Tuning a nanobody against peptide deformylase

A tryptophan, set on a strand beside a phenylalanine, is the landmark of this site on peptide deformylase from Leptospira interrogans serogroup Icterohaemorrhagiae serovar Lai. The binder is a nanobody of 120 residues. All structures and binding effects here come from calculation, not experiment.

Target sequence: MSVRKILRMGDPILRKISEPVTEDEIQTKEFKKLIRDMFDTMRHAEGVGLAAPQIGILKQIVVVGSEDNERYPGTPDVPERIILNPVITPLTKDTSGFWEGCLSVPGMRGYVERPNQIRMQWMDEKGNQFDETIDGYKAIVYQHECDHLQGILYVDRLKDTKLFGFNETLDSSHNVLD

Starting nanobody: EVQLVESGGGLVKPGGSLRLSCAASGFRPGWFMMAWFRQAPGKEREFVSAIIQGGHTNYADSVKGRFTISRDNAKNSLYLQMNSLRAEDTAVYYCAAGLGGFEGPPGSYWGQGTLVTVSS

Here is the predicted structure of the unmutated complex.
Amino acid sequence: MSVRKILRMGDPILRKISEPVTEDEIQTKEFKKLIRDMFDTMRHAEGVGLAAPQIGILKQIVVVGSEDNERYPGTPDVPERIILNPVITPLTKDTSGFWEGCLSVPGMRGYVERPNQIRMQWMDEKGNQFDETIDGYKAIVYQHECDHLQGILYVDRLKDTKLFGFNETLDSSHNVLD
Amino acid sequence: EVQLVESGGGLVKPGGSLRLSCAASGFRPGWFMMAWFRQAPGKEREFVSAIIQGGHTNYADSVKGRFTISRDNAKNSLYLQMNSLRAEDTAVYYCAAGLGGFEGPPGSYWGQGTLVTVSS
């Protein structure tokens, strides 16, 4: 089990286009180790998703998954999933706005509006192909993570740059029970 | 500054109903996700229900079908309609608000709580 270094915004790697994963690649011990390391890295950093470029690997690999997490009150669970070679097509002009964060932009949040229904085509770690309509919170998460594969960070999609700042300043806690 | 003030708690018999309210101030309506949590004596605080940005609702399995969360953006108020109450629902109920989102730790704001007691 190993946690990998997460690259931060400003690193030119995060702005590069990632290459597709081949079906032969997914059978290798190297790929399987990479997937385990990505999940370990994501969980250690308490993220909901991680894209391979964020650990310096320019392949079209995204892992997602969040369990019961009191730090994100009311946020729906995202089932664990390995997403390879995704293609996302927005299905609506309607958007949902969320305060997004990114492990590559630590300690900050920014308000981003994204299409709230998408078509996503992808391959899993077993080579199975999928083509599904996805909506709700998962659609937001998948769009965020798949942007990394195109060198796009959420800061590129901010609704308004005045709606972007440090978590401590954007959030204050006055819980008298503490 | 963000403030959350709960009301509507009280003593109720099993099978009864209560409606909790949370008056919120210090942020724009719809800016935060809003949620209800509860803490029974001797237990950890647990999730009850939430409304996320965009209006989608979420419920803990233990309350699905009995509790209904709603929000009035004009009044910046959050509500929890609790029906078919059980002794196990006895707890201090907290209103919470926060940016939510994903990737990295968010902050949250909490009210002081309102006590709900379900007893015969």

Residues are numbered consecutively along each chain, not by an antibody scheme. Each variant is compared with the parent sequence, the best design up to that point. The starting nanobody has no reliably modelled position on the target.

The first variant carries R28L in CDR1, and it comes out behind in the prediction. A charged hydrogen-bond donor becomes a hydrocarbon side chain, but neither sequence is placed well enough for contacts to explain the loss.

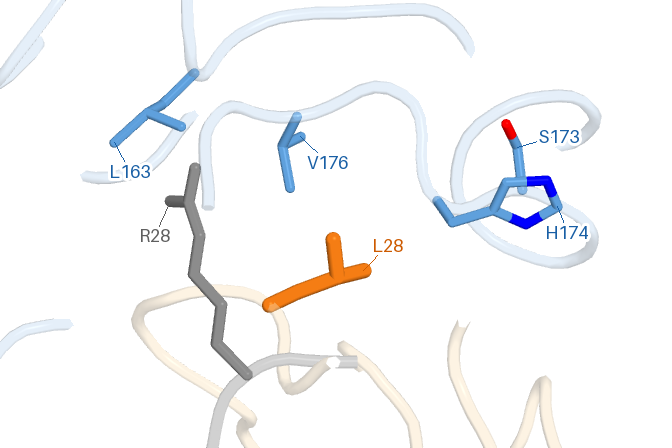
R28L with target L163, H174 and V176, showing the old side chain in gray, the new one in orange and target residues in blue. These views use one predicted model apiece and draw its polar contacts as dashes; the text goes by what most predictions agree on, which may be fewer bonds.

M33I in CDR1, combined with E103T, P105Q and P106I in CDR3, leaves the prediction about level. The mutations remove a negative charge and two prolines, which could loosen CDR3, yet the nanobody still finds no definite orientation.

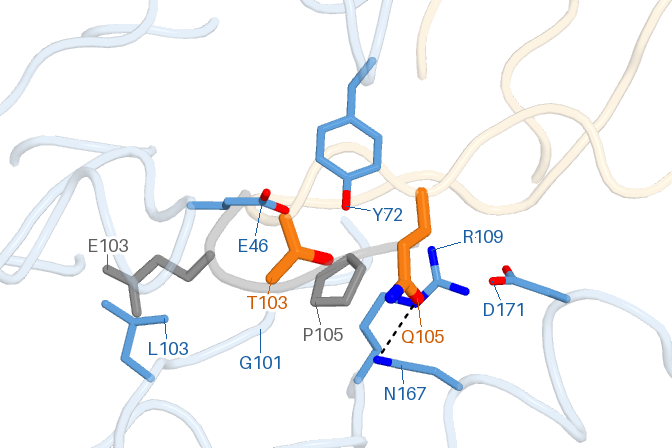
E103T and P105Q with target residues including Y72, G101 and R109.

With W31I in CDR1 and E103N in CDR3, the predicted effect is neutral. A large ring gives way to a branched chain and an acid to an amide, and the placement remains uncertain.

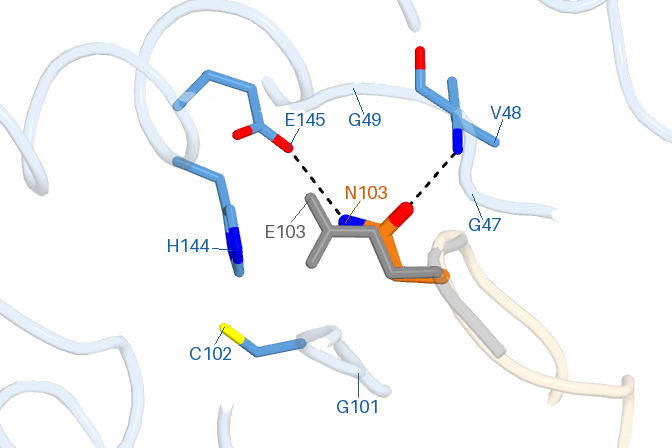
E103N with target residues including V48, C102 and H144.

The CDR2 mutation I52V makes no appreciable difference to the modelled interaction. Valine keeps the branched, nonpolar character of isoleucine with one carbon fewer, so the chemical change is small.

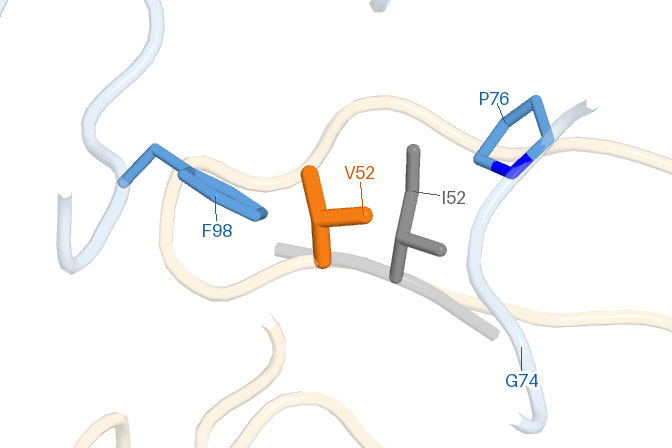
I52V with target G74, P76 and F98.

When G104K and P105Q enter CDR3 together, the modelled interaction gets weaker. A glycine followed by a proline allows unusual backbone shapes, so replacing both may alter the loop, though there is no dependable complex in which to check this.

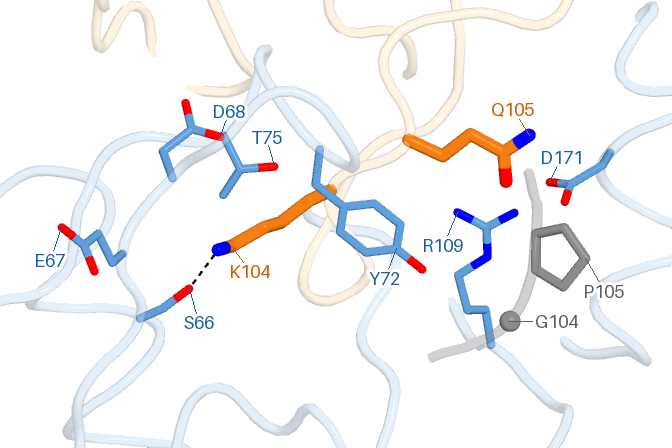
G104K and P105Q, with the old binder overlaid on the new pose, and target residues including D68, Y72 and R109.

A variant joining Q53E and N58H in CDR2 to E103M and G107L in CDR3 ties with the parent sequence in the prediction. In effect it moves a negative charge into CDR2 and makes CDR3 more hydrophobic, without settling the nanobody on the target.

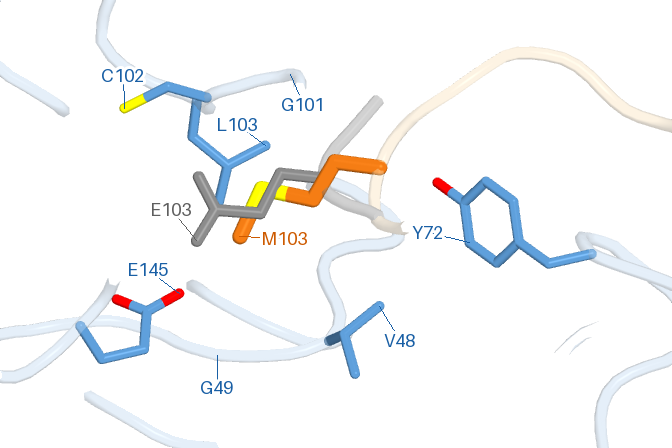
E103M with target residues including V48, Y72 and L103.

L99M and F102Y, both in CDR3, leave the modelled interaction much as it is. These are conservative mutations, one giving a more flexible chain and the other adding a hydroxyl to a ring, and the binding geometry stays unresolved.

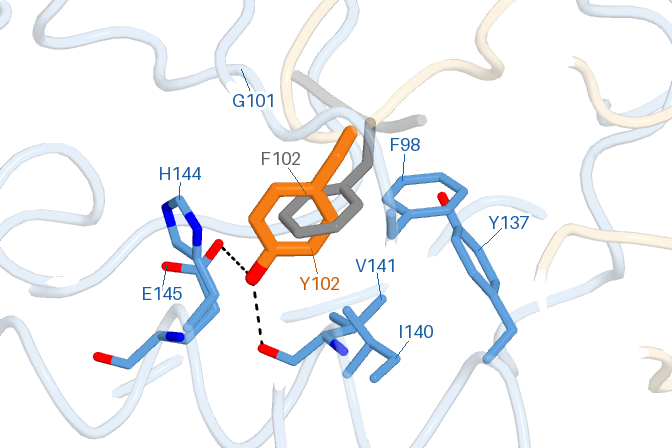
F102Y with target residues including F98, Y137 and H144.

For M33T in CDR1 with L99K, E103I and S108V in CDR3, the predicted effect is negative. Two nonpolar side chains become polar or charged, and two polar ones become nonpolar. Without trustworthy contacts, the loss cannot be traced to any of them.

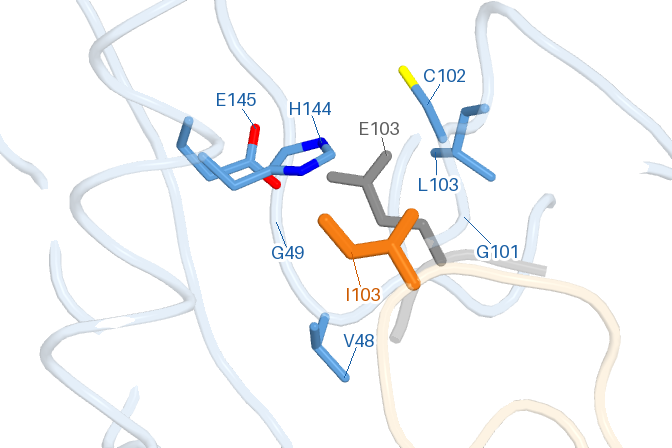
E103I with target residues including V48, C102 and H144.

R28V and A35Y in CDR1, A50T in CDR2 and G104W in CDR3 together come out behind in the prediction. Large rings at two formerly small positions may cause crowding. The variant also loses the binder's R28, as the first does, but either explanation is conjecture while the complex is undefined.

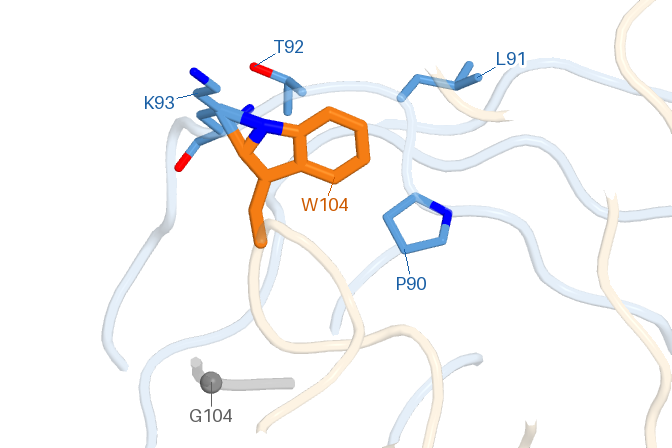
G104W, with the old binder overlaid on the new pose, and target P90, L91, T92 and K93.

Pairing M33V in CDR1 with Q53I in CDR2 weakens the modelled interaction. Both mutations exchange a flexible side chain for a stiffer, branched one, though no reliable contacts show why that should matter. The parent sequence is still the starting nanobody.

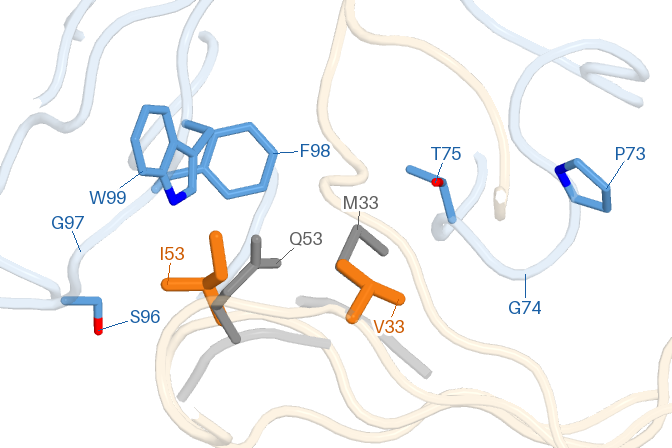
Q53I and M33V with target residues including G74, F98 and W99.

With H56E in CDR2 and P105Q in CDR3, the modelled interaction gets stronger. The nanobody now takes up a defined position. Its E56 rests against target P76 and hydrogen bonds to the backbone of target Y137, at the start of a helix, where free backbone amides generally suit a carboxylate. Its Q105 only grazes target R71 and Y72.

These contacts suggest that E56 matters more, as does the lack of gain in earlier variants containing P105Q. Neither mutation is tested alone, however, and both pass into the new parent sequence.

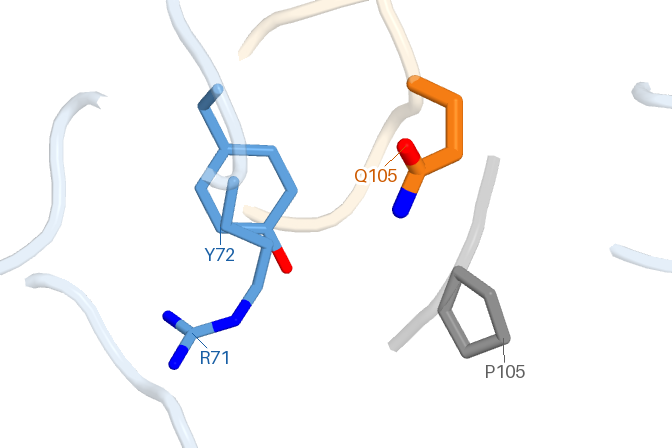
P105Q, with the old binder overlaid on the new pose, and target R71 and Y72.

The predicted effect of W31R in CDR1 is positive. The binder's tryptophan lies against target W99, whereas the arginine lies against target Y111 and L163, and a backbone hydrogen bond to W99 holds in both. A long, flexible chain may fit this spot better than a rigid double ring.

CDR3 also benefits in the model: binder F102 gains contact with target V48 and a main-chain hydrogen bond with target W99, and binder S108 bonds to the backbone of target D171. Some of the gain may therefore be indirect. R31 is carried forward.

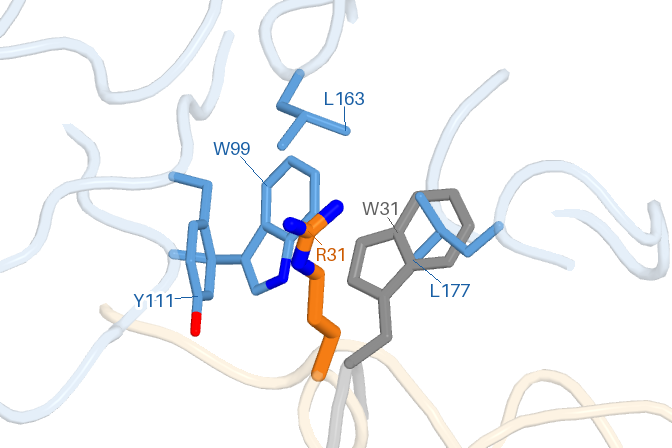
W31R with target W99, Y111, L163 and L177.

A variant with G30S and R31M in CDR1 and G104K and G107F in CDR3 comes out far ahead in the prediction. Binder M31 keeps the backbone hydrogen bond to target W99 and the contacts with Y111 and L163, and it also packs against W99 and V176. This aromatic and aliphatic patch plausibly prefers a chain that has arginine's flexibility without its charge. Nearby, binder F27 gains contact with target L177, and binder R28 forms hydrogen bonds to the backbone of target N175 and V176.

In CDR3, where G104 only skims target Y72 and R109, K104 lies along Y72 and hydrogen bonds to the backbone of target D68. Lysine suits both roles, with a nonpolar stem and a donor at its tip. Binder S30, like the glycine before it, just brushes target Y111, and F107 makes slight contact with target P73 where glycine makes none that lasts.

There are losses too. Binder F102 gives up its main-chain bond with target W99 and its contact with G101, and binder E103 loses a backbone hydrogen bond to target Y72. All four mutations join the parent sequence, and none can be credited alone. G104K also appears in an earlier losing variant, so its value may depend on the surrounding sequence.

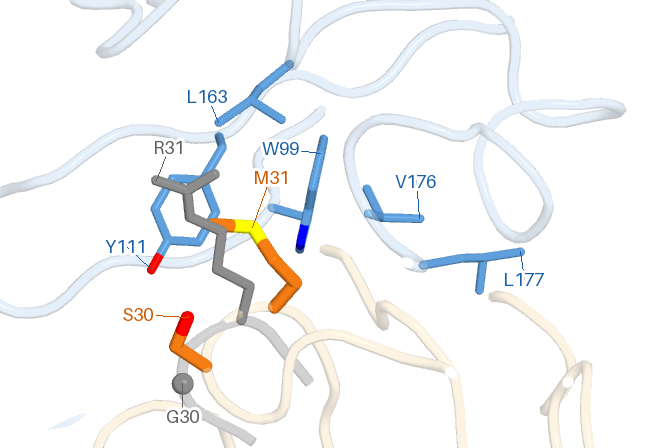
R31M and G30S with target W99, Y111, L163, V176 and L177.

G26I in CDR1 leaves the prediction essentially unchanged. The glycine lightly touches target L177, while the isoleucine finds no steady partner. Binder F27 shifts from target L177 to D178, and binder R28 loses its bonds to target N175 and V176. New contacts from binder V2 to target H174 and from binder M33 to target T75 may offset this. The parent sequence keeps G26.

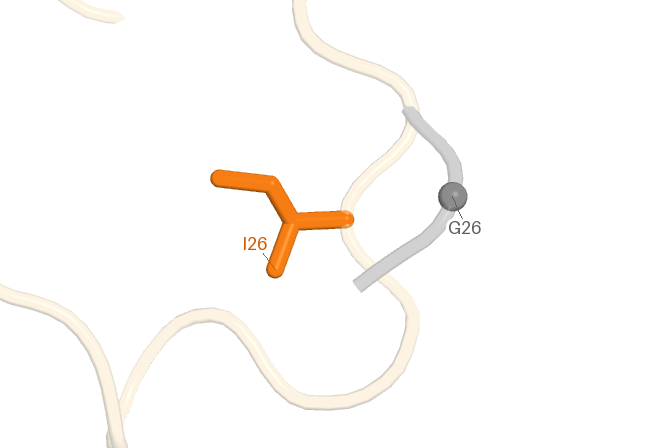
G26I, with the old binder overlaid on the new pose and no target residue near enough to draw.

For K104R and Q105P in CDR3, the predicted effect is neutral. Binder R104 trades the lysine's contacts with target D68 and Y72 for one with N167, and it approaches the like charge of target R109. Binder position 105 moves from R109 to Y72, perhaps compensating. Elsewhere, binder R28 and E56 gain packing contacts, F27 and N58 lose some, and binder E1 nears the like charge of target D178. Neither mutation is kept, and the tie suggests that Q105 is not essential.

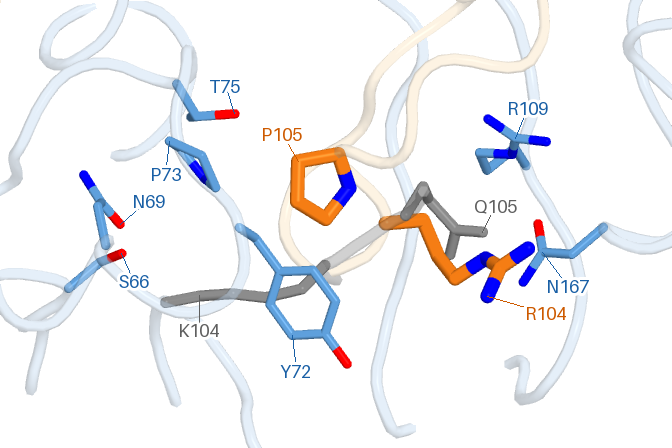
K104R and Q105P with target residues including Y72, R109 and N167.

The best design overall is the variant that introduces G30S, R31M, G104K and G107F. Relative to the start it carries G30S, W31M, H56E, G104K, P105Q and G107F, and its modelled interaction is far stronger, with a confidently predicted interface.

Final nanobody: EVQLVESGGGLVKPGGSLRLSCAASGFRPSMFMMAWFRQAPGKEREFVSAIIQGGETNYADSVKGRFTISRDNAKNSLYLQMNSLRAEDTAVYYCAAGLGGFEKQPFSYWGQGTLVTVSS

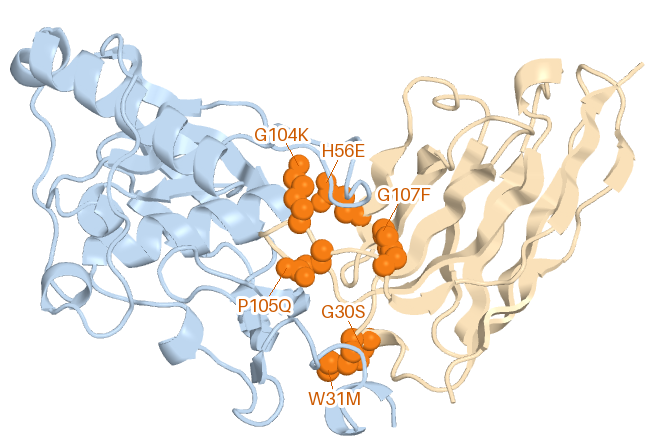
The whole final complex, with the target in pale blue, the binder in pale orange and side chains that differ from the start as orange spheres.

Against this target, the predictions favor a binder that engages with all three CDRs. In CDR1 they favor a flexible, nonpolar side chain such as methionine at position 31, facing target W99, Y111, L163 and V176, while binder F27, R28 and F32 hold the target's C-terminal segment. In CDR2 they favor a hydrogen-bond acceptor such as glutamate at position 56 for the backbone of target Y137, supported by nonpolar I52 and polar N58 of the binder around target P76.

In CDR3, the favored model seats aromatic F102 among target V48, F98, Y137, I140, V141 and H144, lays nonpolar L99 against target W99 and L170, and uses the long donor K104 to reach target D68 and Y72. The roles of binder positions 99 and 102 rest on contacts, since neither is mutated alone. The predictions discourage replacing binder R28 with an aliphatic residue and give no reward for isoleucine at position 26. They also suggest caution with a positive charge near target R109, although the variant that places one there only ties.